Target, Protein UXT homolog from Dictyosteliaceae: MVSHSHSHTHQNQKDIEKEKLLKERLDSIKYYETFINETLNVDLNKSIEDREKVLENLENYLELKSNIELLIENKMDSMKTMINLGSECYVKARVQDTSYIYVDIGLGIHVKYTLEEAIKFINEKETFLNKTVENQTKKINQIKTKIDLIQNGLKELKHLE

Starting nanobody (VHH): EVQLQASGGGFVQPGGSLRLSCAASGSTLSTFATGWFRQAPGKEREFVSAIVRGRGTTSYYADSVKGRFTISRDNSKNTVYLQMNSLRAEDTATYYCAPVLRAFRPGSSDYWGQGTQVTVSS

The site is mainly helical and draws on two stretches of the target. One presents S28, Y31 and Y32, and the other, near the C-terminus, mixes hydrophobic L149, I150 and L157 with polar K146, D148, N152 and E156. Numbering runs sequentially along each chain, with no antibody scheme. All structures and binding effects here are computed, so however reasonable they look, none is a measurement.

## Mutant 1: F104A

F104A, in CDR3, is strongly disfavored by the calculation relative to the starting design. The phenylalanine lies against target L149, I150 and K146, whose long aliphatic stem can also support a ring. With alanine, the nanobody has no reliable placement, probably because a methyl group leaves that hydrophobic surface uncovered.

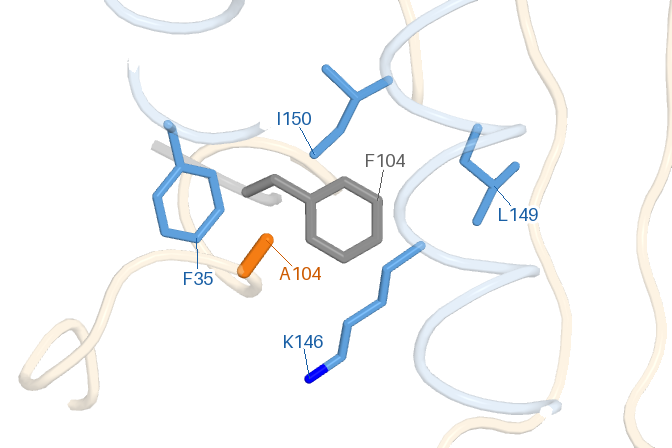
F104A beside target F35, K146, L149 and I150, with the old side chain gray, the new one orange and target residues blue. These views use one predicted model apiece and draw its polar contacts as dashes; the description keeps to bonds found in a majority of the models.

## Mutant 2: L101N

The calculation also strongly disfavors L101N, another CDR3 edit. The leucine touches target Y32, I150, G153 and L157, bridging both stretches, while its backbone hydrogen-bonds to Y32. Asparagine yields no dependable binding mode. It is similar in size, but its polar amide is likely costly to bury here.

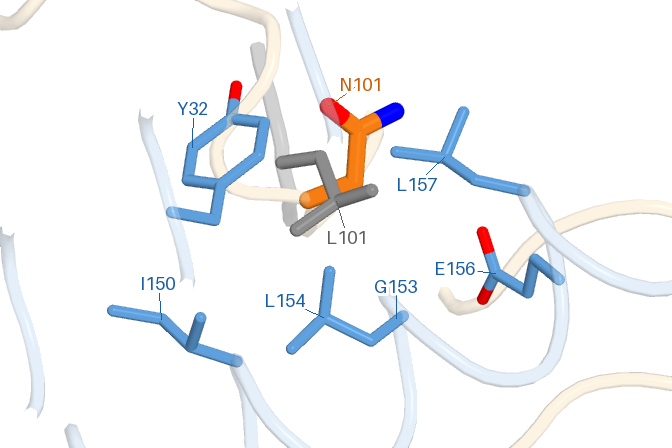
L101N, laid onto the earlier design's pose, near target Y32, I150, G153 and L157.

## Mutant 3: L101Y/R105P

Together, L101Y/R105P are heavily disfavored. In the starting CDR3, R105 hydrogen-bonds to target S28 and rests on Y31, and the mutant's docking is too uncertain to show what replaces this. Tyrosine may crowd the leucine's spot, and proline both removes the arginine's reach and restricts the backbone. Either could be responsible.

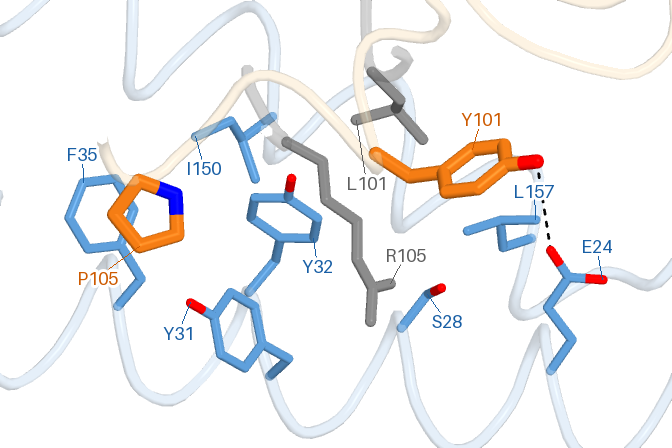
L101Y/R105P with target S28, Y31, Y32, I150 and L157.

## Mutant 4: L101H/R105H

L101H/R105H is likewise strongly disfavored, and no convincing complex emerges. Histidine is more polar than leucine, and shorter and less often charged than arginine. It could therefore be a poor substitute both near target L157 and near S28, though the pair cannot separate these effects.

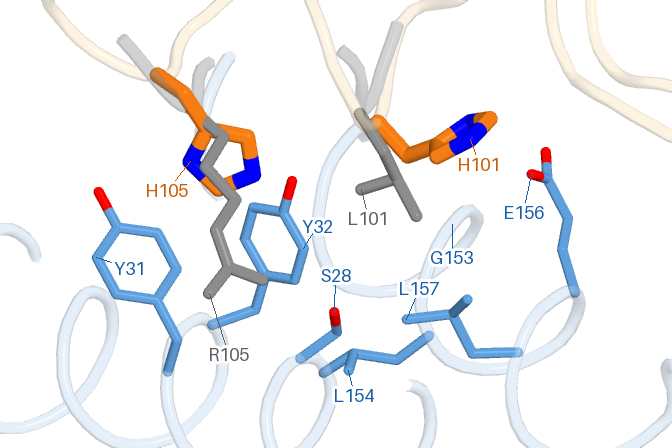
L101H/R105H, laid onto the earlier design's pose, near target S28, Y31, Y32 and L157.

## Mutant 5: R53A

The calculation is indifferent to R53A in CDR2, so the starting design remains the running best. Arginine leans on target E156, whereas alanine only grazes it. Despite the opposite charges, the starting model shows no salt bridge between them, which may be why the long side chain is dispensable.

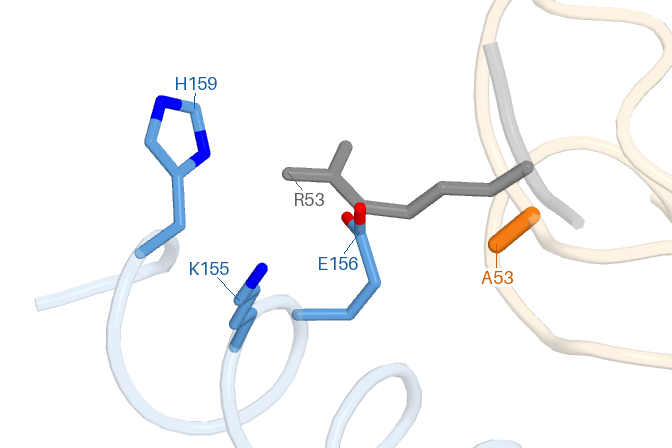
R53A near target K155, E156 and H159.

## Mutant 6: R105T

R105T by itself is sharply disfavored, leaving the binding orientation unresolved. Threonine can hydrogen-bond, but it is probably too short to reach target S28 or lie along Y31 as arginine does. The loss of R105 may thus have contributed in mutants 3 and 4 too.

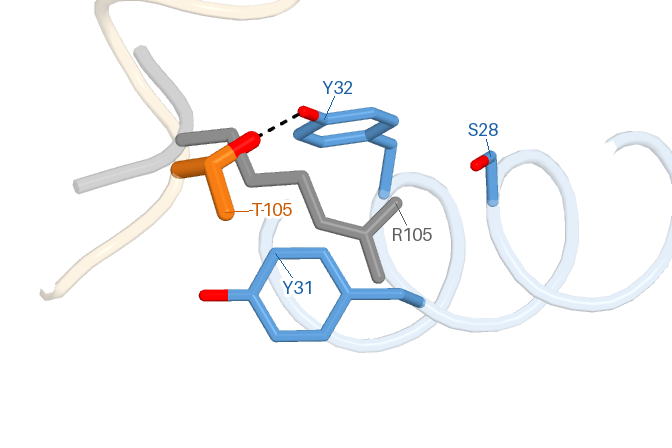
R105T with target S28, Y31 and Y32.

## Mutant 7: V52I

V52I adds just one carbon in CDR2, yet the calculation strongly disfavors it. Valine contacts target N152, and isoleucine keeps that contact and adds L149. Meanwhile, target E156 loses its hydrogen bond to the backbone of binder A33 and its contact with binder R53. The extra bulk may shift the neighboring loops, although these changes do not clearly account for so large a penalty.

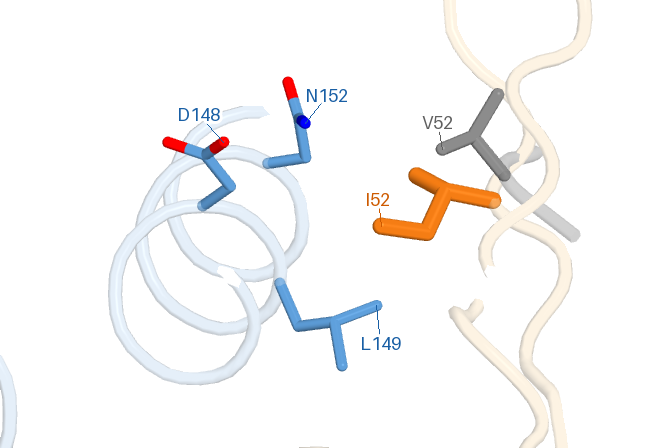
V52I next to target D148, L149 and N152.

## Mutant 8: L101V

L101V is strongly disfavored as well, with no trustworthy docked structure. Valine is still hydrophobic, but it is shorter and branches closer to the backbone, so it may fail to span target Y32 and L157. Alongside L101N, this suggests that the position needs leucine's shape as well as its nonpolar character.

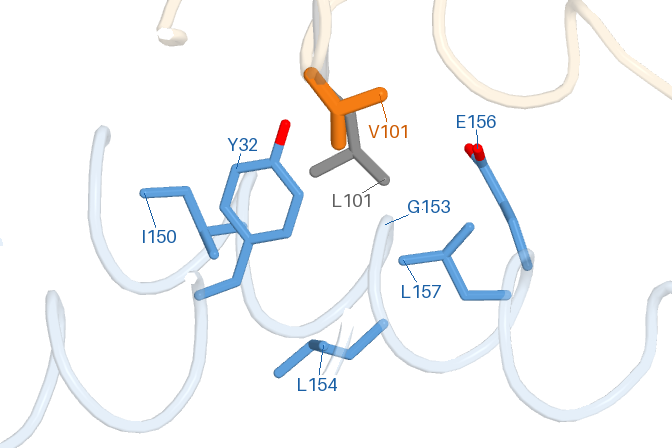
L101V, laid onto the earlier design's pose, among target Y32, I150, G153 and L157.

## Mutant 9: F104R

The calculation comes out heavily against F104R and cannot place the nanobody with confidence. Arginine is large, but it would trade the ring on target L149 and I150 for a flexible chain with a positive charge close to K146. Size alone does not appear to be enough.

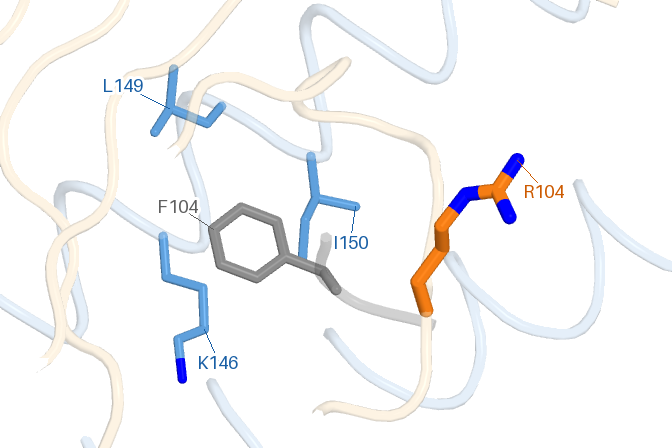
F104R, laid onto the earlier design's pose, near target K146, L149 and I150.

## Mutant 10: R53T/F104Y

R53T/F104Y is favored by the calculation and becomes the running best. T53 only brushes target E156. Y104 retains target K146 and I150, gives up L149, and gains Y32, F35 and a backbone hydrogen bond to Y31. Binder F32 in CDR1 also settles against target G153, E156 and L157. In exchange, binder A33 loses its bond to E156, F47 leaves T145, and L101 leaves I150.

The new aromatic packing is a plausible source of the gain, especially as R53A was neutral, but neither edit is tested alone.

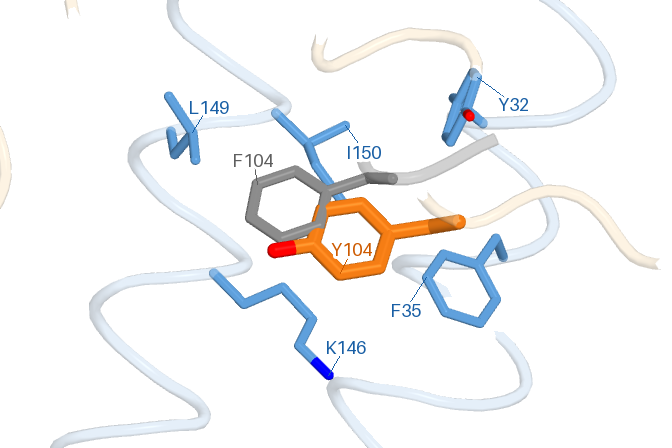
F104Y amid target Y32, F35, K146, L149 and I150.

## Mutant 11: R102A/R105G

Added to the new running best, the CDR3 pair R102A/R105G is disfavored. Beforehand, the R102 backbone hydrogen-bonds to target Y32, while R105 forms a salt bridge with D27 and lies across Y31 and Y32. Alanine and glycine keep only faint contact with the tyrosines.

Binder F47 and L101 recover their lost contacts, but binder F32 leaves target L160, R55 leaves H159, and Y60 loses a bond to the D148 backbone. Stripping the arginines, perhaps with added flexibility from glycine, seems to loosen the fit beyond CDR3.

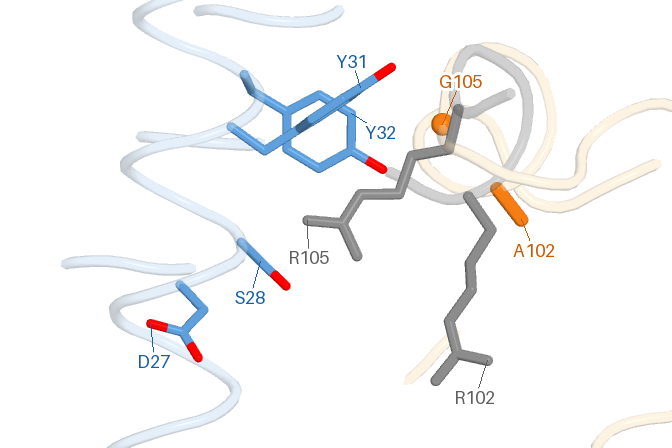
R102A/R105G near target D27, S28, Y31 and Y32.

## Mutant 12: A103L

The calculation favors A103L, which joins R53T/F104Y in the running best. This CDR3 position goes from marginal contact with target Y32 to a backbone hydrogen bond with it. Binder R55 gains a backbone bond to target E156, and L101 gains contact with G153. Contacts lost are binder F47 with target L149, Y104 with Y32, and P106 with Y31.

The leucine side chain shows no packing of its own on the target, so it may help indirectly by shaping the loop.

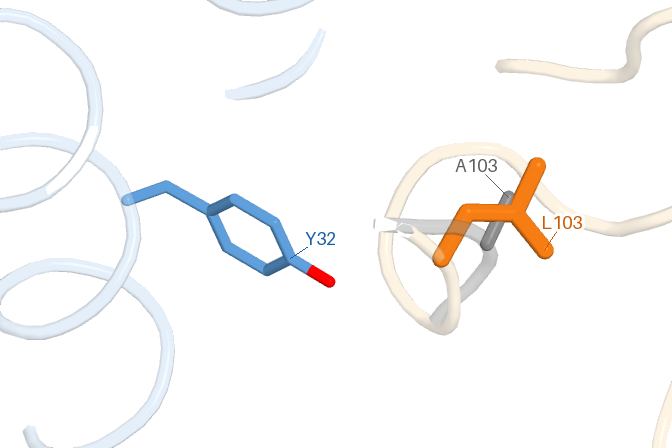
A103L beside target Y32.

## Mutant 13: L29Y

L29Y, in CDR1, is neither favored nor disfavored, and is not carried forward. Leucine touches target L160, and tyrosine touches L157 instead. Swapping one hydrophobic contact for another appears to be an even trade.

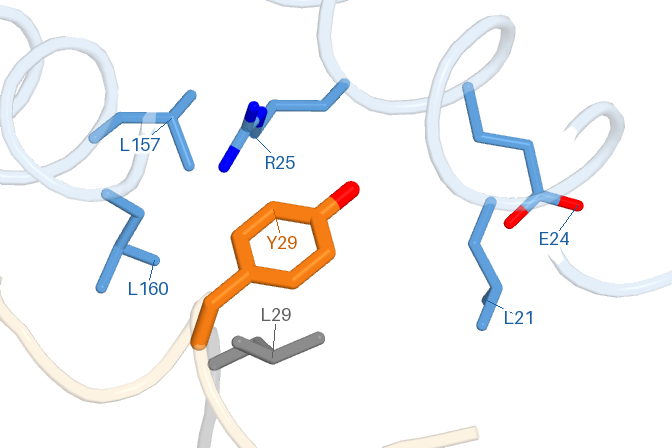
L29Y near target L21, L157 and L160.

## Mutant 14: F32Y/V52N

F32Y/V52N is strongly disfavored, and the predicted arrangement becomes unreliable. In the running best, binder F32 covers target E156, L157 and L160, and V52 meets N152. Both edits add polarity, so the cost could come from burying a hydroxyl, an amide or both. Asparagine could in principle hydrogen-bond to N152, but nothing here shows that it does.

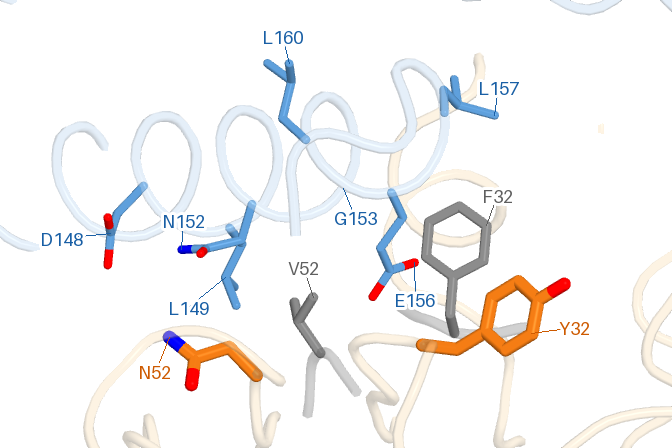
F32Y/V52N with target L149, N152, E156, L157 and L160.

## Mutant 15: R55G/Y104L

For R55G/Y104L, the calculation is strongly unfavorable. R55, in CDR2, makes a salt bridge and a backbone hydrogen bond with target E156, and both packs against and hydrogen-bonds to H159. Glycine keeps no stable contact. L104 touches target L149 and I150 but lacks tyrosine's contacts with F35 and K146 and its backbone bond to Y31.

Binder R102 and L103 also lose their bonds to target Y32, and Y60 loses its bond to the D148 backbone. New bonds from binder A33 and T53 to E156, plus F47 returning to L149, do not compensate. Both sides of the interface change, so neither edit can take the blame alone.

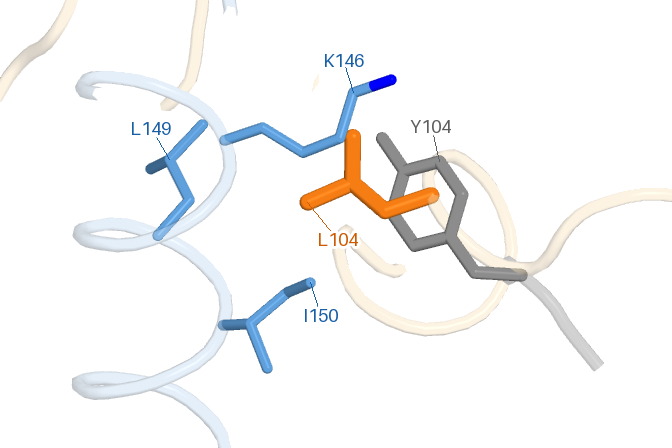
Y104L near target K146, L149 and I150, with the old binder laid onto the new pose.

## Mutant 16: L29I/Y104I

L29I/Y104I is strongly disfavored by the calculation and gives no credible docking. Isoleucine's branching could disturb the contact of binder position 29 with target L160, or fail to replace the flat ring against F35, K146 and I150. The second fits the other results at position 104, though this pair does not isolate it.

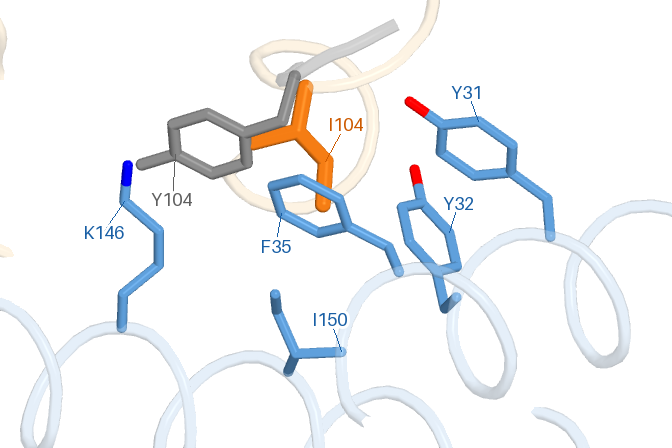
Y104I among target Y31, Y32, F35, K146 and I150.

## What the target wants

The best design overall is mutant 12, carrying R53T/A103L/F104Y: EVQLQASGGGFVQPGGSLRLSCAASGSTLSTFATGWFRQAPGKEREFVSAIVTGRGTTSYYADSVKGRFTISRDNSKNTVYLQMNSLRAEDTATYYCAPVLRLYRPGSSDYWGQGTQVTVSS

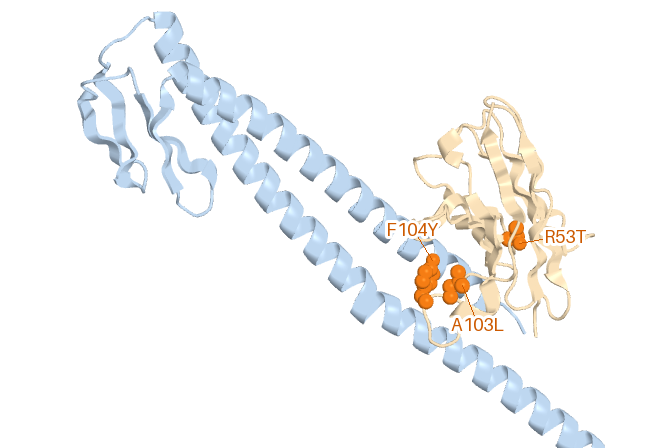
The whole final complex, with the target pale blue, the binder pale orange and side chains that differ from the start as orange spheres.

This design is favored over the start, with moderate confidence in its modelled interface. The predictions favor a CDR3 that joins the target's two stretches: leucine at 101 between target Y32 and L157, an aromatic ring at 104 against K146 and I150, and a long arginine at 105 along Y31 and Y32. Leucine is preferred to alanine at 103, and the backbone of residues 101 to 104 hydrogen-bonds to the two target tyrosines.

Around that core, the models support keeping a compact valine at 52. They also place binder F32 on target L157 and L160, R55 on E156 and H159, and framework Y60 on T145, D148, L149 and N152, although no single edit tests those three. Position 53 tolerates a small side chain, and position 29 accepts leucine or tyrosine.

The predictions argue against shortening or adding polarity to L101, removing the ring at 104, cutting back R105, or enlarging V52.